Client: A tryptophan sits in a loop beside the helices of this site on formate dehydrogenase from Gammaproteobacteria. My starting design is an 85-residue minibinder.

Target: MSHRTQNLIKMINQIADHTPLKDGDEKAAEVVAAHIQKFWAQPMRADIKHYLETDGSELNVLAAKAVRLL

Starting binder: SKELEKIKRKKIVKALVEAIKKRIKEVGRKVKKAPDPAKKEKLWEEIKKNIFNIIEEMEKAKSLKEVFLYLWEIQGKFAYFEDML

Here is the predicted structure of the unmutated complex.
């Protein structure tokens, strides 16, 4: 797994870990996805989507849900 | 106090923004010297725009925790891009 993909996994897992779950995990996933759509470059979004499609094992549950919404 | 914390937070944010902008310039110079720069320059402009957007949010942050979460994300973007140089 490339250093670039490893960096993206760490970034999204931390974003997810600091996203409140008070309104349910589906809403939290939408918040993480919206953040990524707003603040990540298109190749970064493509790379994390590709990672989920081919492996995904290092994404936490909320992060994986968010990537499915991209 | 809340006011003292706000003053300290704003000083910290100001210093961080100055350091980030300096690093943006340094990375920009590396991109111009890199082999096959055209594709890298397009990606760099997009990442740079995203970094400035996060800076705007960091300047609005209401806690040091939020400031450092934004900083950590900015550092991740530098790492992502510099890995391809």

Consultant: Every structure and binding outcome here is computed, with no experiment behind it. Each step mutates the reference, meaning the best binder so far, and is compared with it.

Client: Binder Ile54 rests against target Phe39. Would binding be better or worse after p.Ile54Leu?

Consultant: Better, by prediction, so this becomes the reference. Leucine keeps that contact, and its different branching may fit the ring more comfortably.

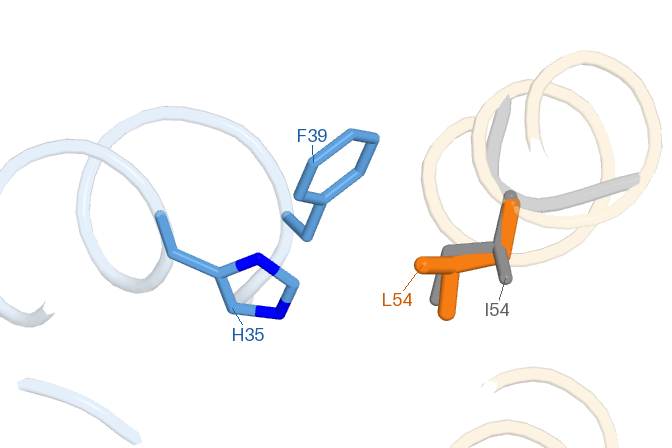
The p.Ile54Leu mutation beside target His35 and Phe39, with the old side chain gray, the new one orange and target residues blue. Dashes in these pictures mark polar contacts in a single prediction; the text goes by what most predictions agree on, which may be fewer bonds.

Client: Trp72 lies across target Lys10, Met11 and Gln14. How would p.Trp72Gly change engagement?

Consultant: It leaves predicted engagement about the same, and the reference keeps tryptophan. Glycine makes no lasting contact, suggesting that this packing is dispensable.

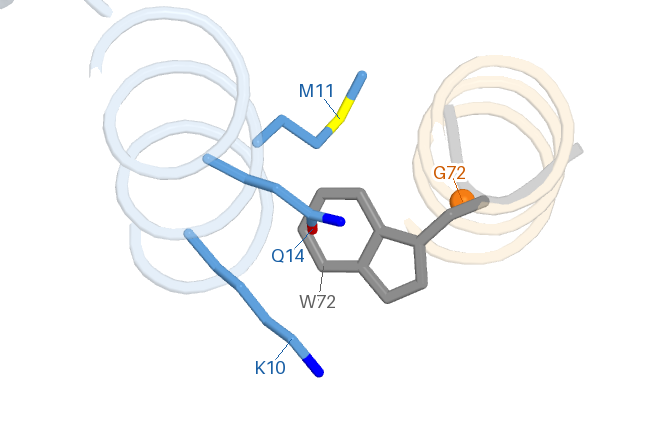
The p.Trp72Gly mutation with target Lys10, Met11 and Gln14.

Client: Leu43 touches target Pro43, Glu46 meets Ala41 and hydrogen-bonds to the Gln42 backbone, and Asp83 forms a salt bridge with Arg4. Does p.Leu43Phe + p.Glu46Lys + p.Asp83Gln bind more tightly than the reference?

Consultant: No; predicted binding is weaker. Phe43 still meets target Pro43, Lys46 only grazes Ala41, and Gln83 contacts His3 and Arg4, bonding to the latter's backbone. Losing either acid could matter, but the mutations are not separated.

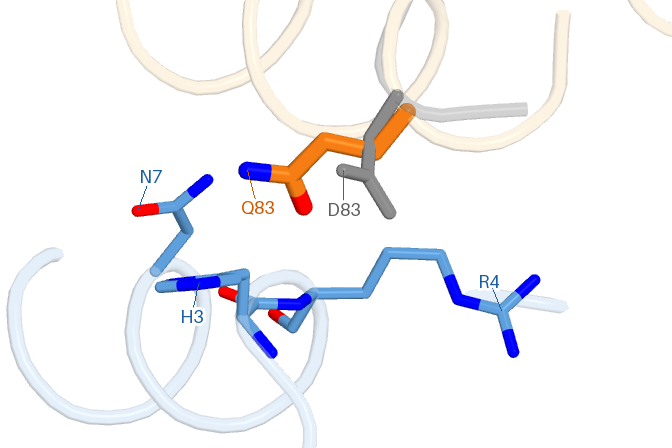
The p.Asp83Gln mutation with target His3, Arg4 and Asn7.

Client: Leu43 and Glu46 meet the target's Ala41 to Pro43 stretch, while Lys77 hydrogen-bonds to its Phe39 backbone. Characterise the effect of p.Leu43Ile + p.Glu46Ile + p.Lys77Glu.

Consultant: Very unfavourable: modelled binding suffers greatly. The binder cannot be placed reliably, so there are no new contacts to explain why.

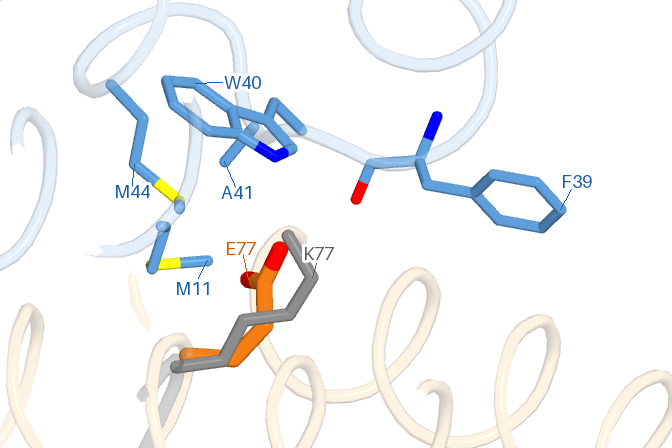
The p.Lys77Glu mutation with target Met11, Phe39, Trp40 and Met44.

Client: Leu54 and Glu57 touch target Phe39, and Leu69 touches Gln14 and His18. Better or worse after p.Leu54Gly + p.Glu57Tyr + p.Leu69Ile?

Consultant: Far worse, the prediction says. Tyr57 meets target Phe39 and hydrogen-bonds to Lys38, but Gly54 and Ile69 disengage, and binder Glu46 loses its backbone bond. The lost packing may unsettle the interface, though no single mutation can be blamed.

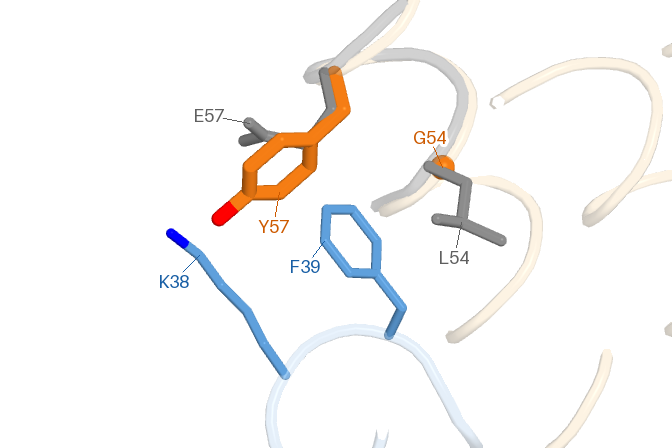
The p.Leu54Gly + p.Glu57Tyr mutations near target Lys38 and Phe39, with the old binder overlaid on the new pose.

Client: Glu46 contacts target Ala41 and the Gln42 backbone. What would p.Glu46Asp do to engagement?

Consultant: Computed engagement is essentially unchanged, so glutamate stays. The shorter aspartate only brushes Ala41 and loses the hydrogen bond, which apparently contributes little.

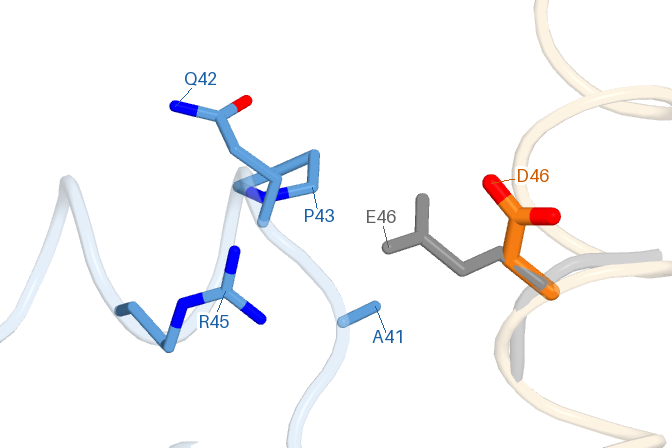
The p.Glu46Asp mutation with target Ala41, Gln42, Pro43 and Arg45.

Client: Asn53 leans on target Phe39. Does p.Asn53Gly bind more tightly?

Consultant: Yes, it is predicted to, and Gly53 joins Leu54 in the reference. Glycine hardly reaches Phe39, so contacts don't explain the gain; perhaps removing the side chain lets its neighbours settle.

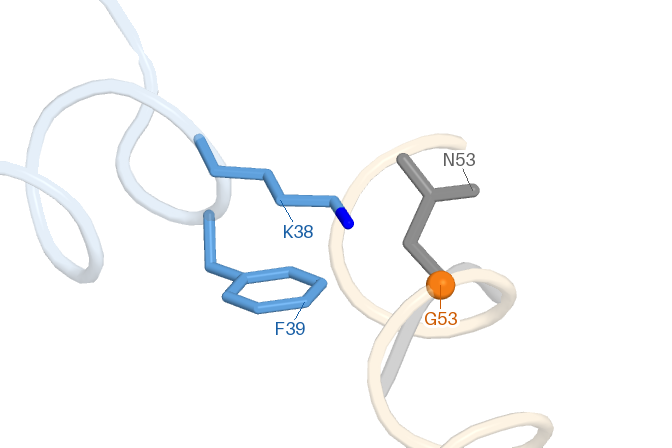
The p.Asn53Gly mutation with target Lys38 and Phe39.

Client: Asp83 has that salt bridge to target Arg4. How would you characterise p.Asp83Met?

Consultant: Unfavourable: predicted binding falls sharply. Methionine lies against target His3 and Arg4 without pairing charges, and binder Ile47 loses contact with target Met44. An acid probably suits the positive arginine better.

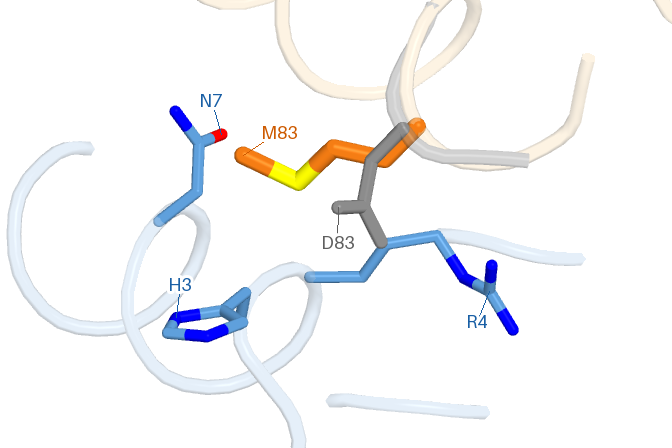
The p.Asp83Met mutation with target His3, Arg4 and Asn7.

Client: Glu73 presses against target His35 and hydrogen-bonds to it and to Trp40. Would p.Glu73His bind better or worse?

Consultant: Far worse, as modelled. Histidine touches target Ile15 and His35 but loses the hydrogen bonds. Its ring probably cannot replace a carboxylate accepting bonds from the target's ring NH groups.

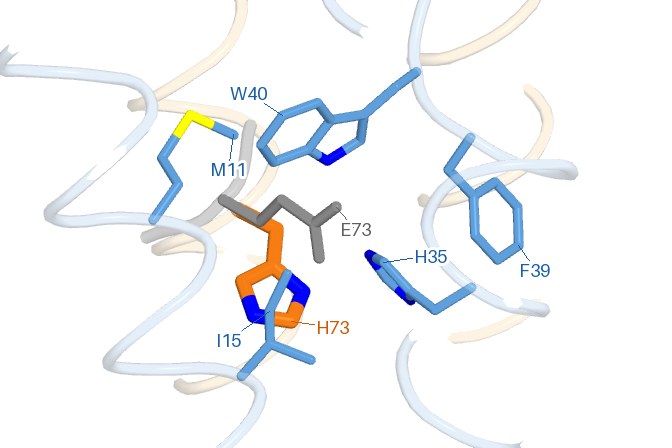
The p.Glu73His mutation with target Ile15, His35 and Trp40.

Client: How would p.Glu73Asn, replacing that same partner of target His35 and Trp40, change engagement?

Consultant: It greatly weakens predicted engagement. Asparagine touches only target Ile15; the neutral amide seems too short to restore the bonds.

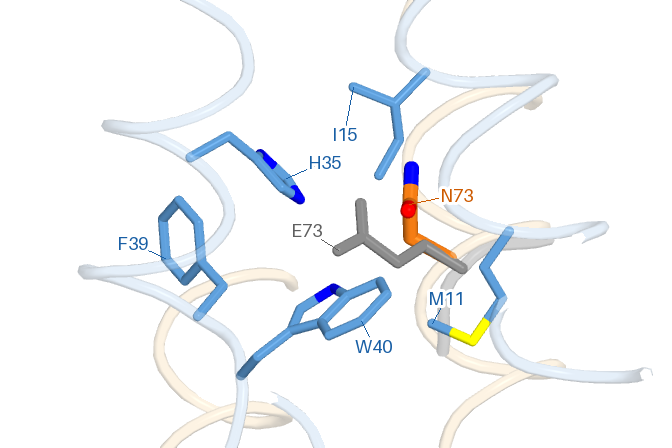
The p.Glu73Asn mutation with target Ile15, His35 and Trp40.

Client: And p.Glu73Asp, again facing target His35 and Trp40: does it bind more tightly than the reference?

Consultant: No; expected binding is far weaker. Aspartate bonds to His35 but misses Trp40. Since the charge is preserved, glutamate's extra reach appears to matter.

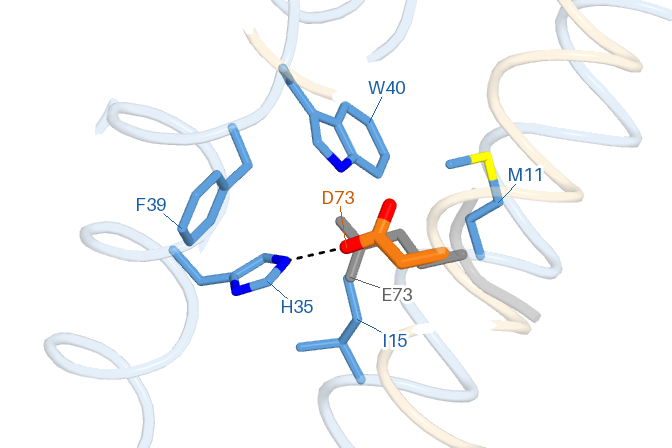
The p.Glu73Asp mutation with target His35, Phe39 and Trp40.

Client: Asn50 sits against target Phe39 and Trp40, hydrogen-bonding to the Phe39 backbone. Characterise p.Asn50Leu.

Consultant: Unfavourable: computed binding suffers. Leucine contacts target Phe39, Trp40 and Ala41 without that bond. A bulky side chain that offers the nearby backbone no polar partner may fit poorly.

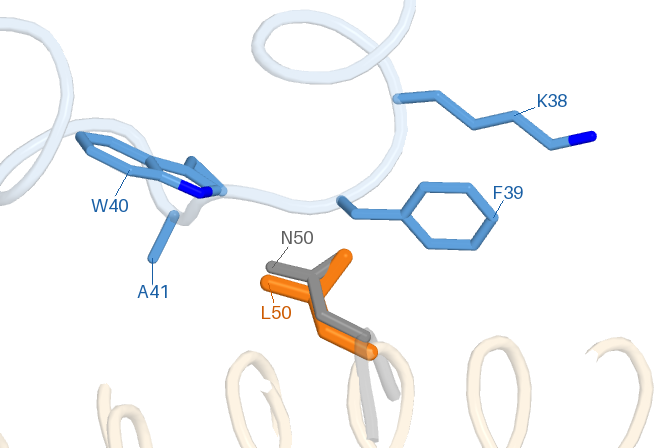
The p.Asn50Leu mutation with target Phe39, Trp40 and Ala41.

Client: Gly76 just grazes target Met11. Would the binder do better or worse after p.Gly76Asn?

Consultant: Worse, by prediction. Asparagine now presses on Met11, while binder Ile47 parts from target Met44. The added bulk may wedge the surfaces apart.

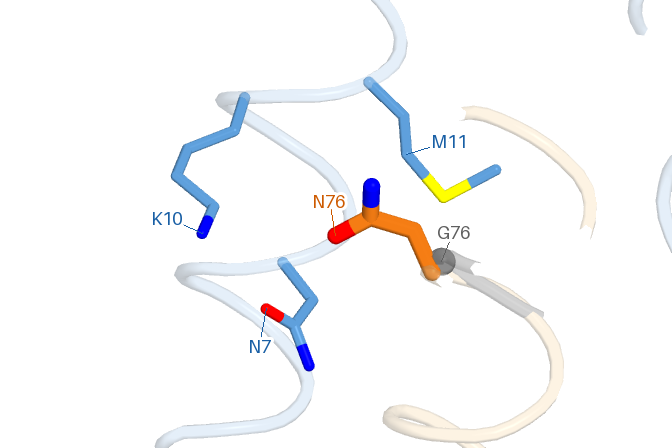
The p.Gly76Asn mutation with target Asn7, Lys10 and Met11.

Client: Glu73 bonds to target His35 and Trp40, Lys77 bonds to the Phe39 backbone, and Ala79 skims Asn7. How would p.Glu73Met + p.Lys77Arg + p.Ala79Tyr alter engagement?

Consultant: It weakens modelled engagement severely. Met73 touches target Ile15 and His35 without hydrogen bonds, Arg77 keeps the backbone bond and reaches Met44, and Tyr79 scarcely meets Asn7. Given the single mutations at 73, losing glutamate is a plausible cause, though it is not isolated here.

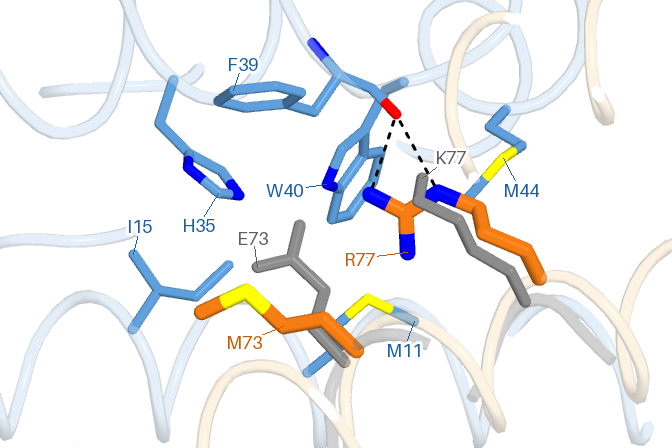
The p.Glu73Met + p.Lys77Arg mutations with target Ile15, His35, Phe39, Trp40 and Met44.

Client: Asn50 and Lys77 bond to the target's Phe39 backbone, Asn50 also touches Trp40, and Ala79 skims Asn7. Does p.Asn50Gly + p.Lys77Met + p.Ala79Asn bind more tightly?

Consultant: Yes, predicted binding is tighter, and all three enter the reference. Met77 nestles against target Met11, Trp40 and Met44, while Gly50 and Asn79 only brush Phe39 and Asn7, respectively. Binder Ile47 also gains target Ala41, and Glu73 gains Ile15. Nonpolar packing may outweigh the lost backbone bonds, but the credit belongs to the combination.

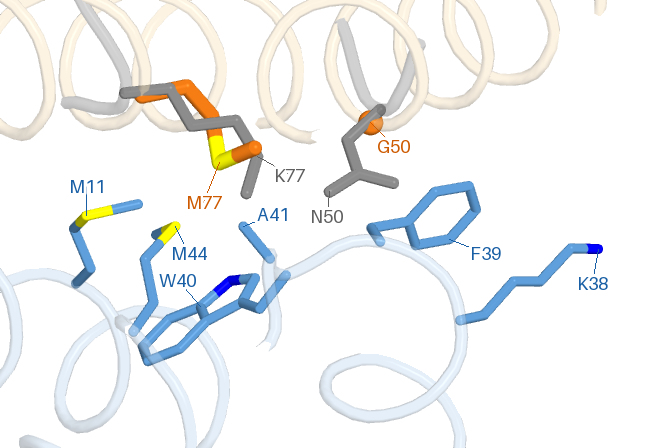
The p.Asn50Gly + p.Lys77Met mutations with target Met11, Phe39, Trp40 and Met44.

Client: Glu46 meets target Ala41 and the Gln42 backbone, Leu54 rests on Phe39, and Lys65 grazes His18. Characterise p.Glu46Trp + p.Leu54Arg + p.Lys65Ser.

Consultant: Strongly unfavourable for predicted binding. Trp46 hardly reaches target Ala41, Arg54 contacts His35 and Phe39, and Ser65 has no stable partner. Binder Met77 shifts from target Met11 and Trp40 to Phe39, suggesting that the combination disturbs the nonpolar packing.

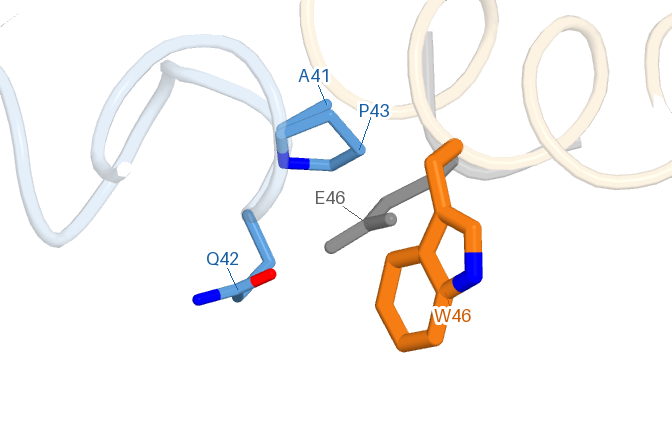
The p.Glu46Trp mutation with target Ala41, Gln42 and Pro43.

Client: Which design comes out best overall?

Consultant: The one carrying p.Asn50Gly + p.Asn53Gly + p.Ile54Leu + p.Lys77Met + p.Ala79Asn. It is predicted to bind far better than the start, with a confidently modelled interface.

Final binder: SKELEKIKRKKIVKALVEAIKKRIKEVGRKVKKAPDPAKKEKLWEEIKKGIFGLIEEMEKAKSLKEVFLYLWEIQGMFNYFEDML

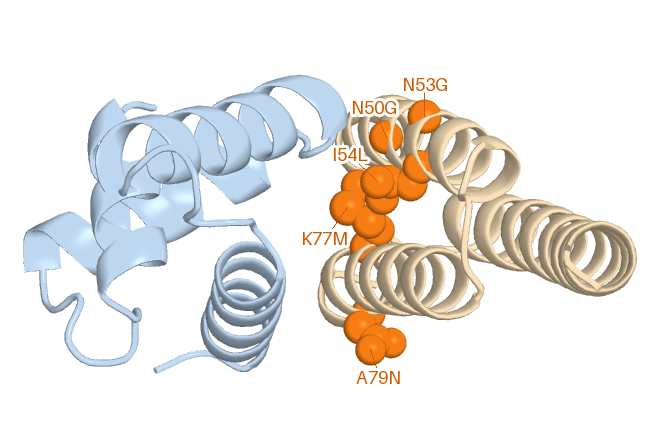
The final complex, with the target pale blue, the binder pale orange and side chains that differ from the start as orange spheres.

Client: So what does this target want from a binder?

Consultant: Most clearly, the predictions favour glutamate at binder position 73, long enough to bridge target His35 and Trp40. They also favour aspartate at 83 beside target Arg4, although the final model shows contact there without the salt bridge. Leucine suits 54, against target Phe39, and methionine at 77 suits the target's Met11, Trp40 and Met44 patch, at least alongside binder Gly50 and Asn79. Binder Tyr80 contacts target Arg4, Leu8 and Met44 and bonds to Asp47, but its importance is untested.

Glycine is preferred to asparagine at binder positions 53 and 76, whereas Trp72 and the Glu46 hydrogen bond look dispensable. The predictions argue against shortening or neutralising Glu73, replacing Asp83 with a nonpolar residue, or putting leucine at 50, next to the target's tryptophan loop.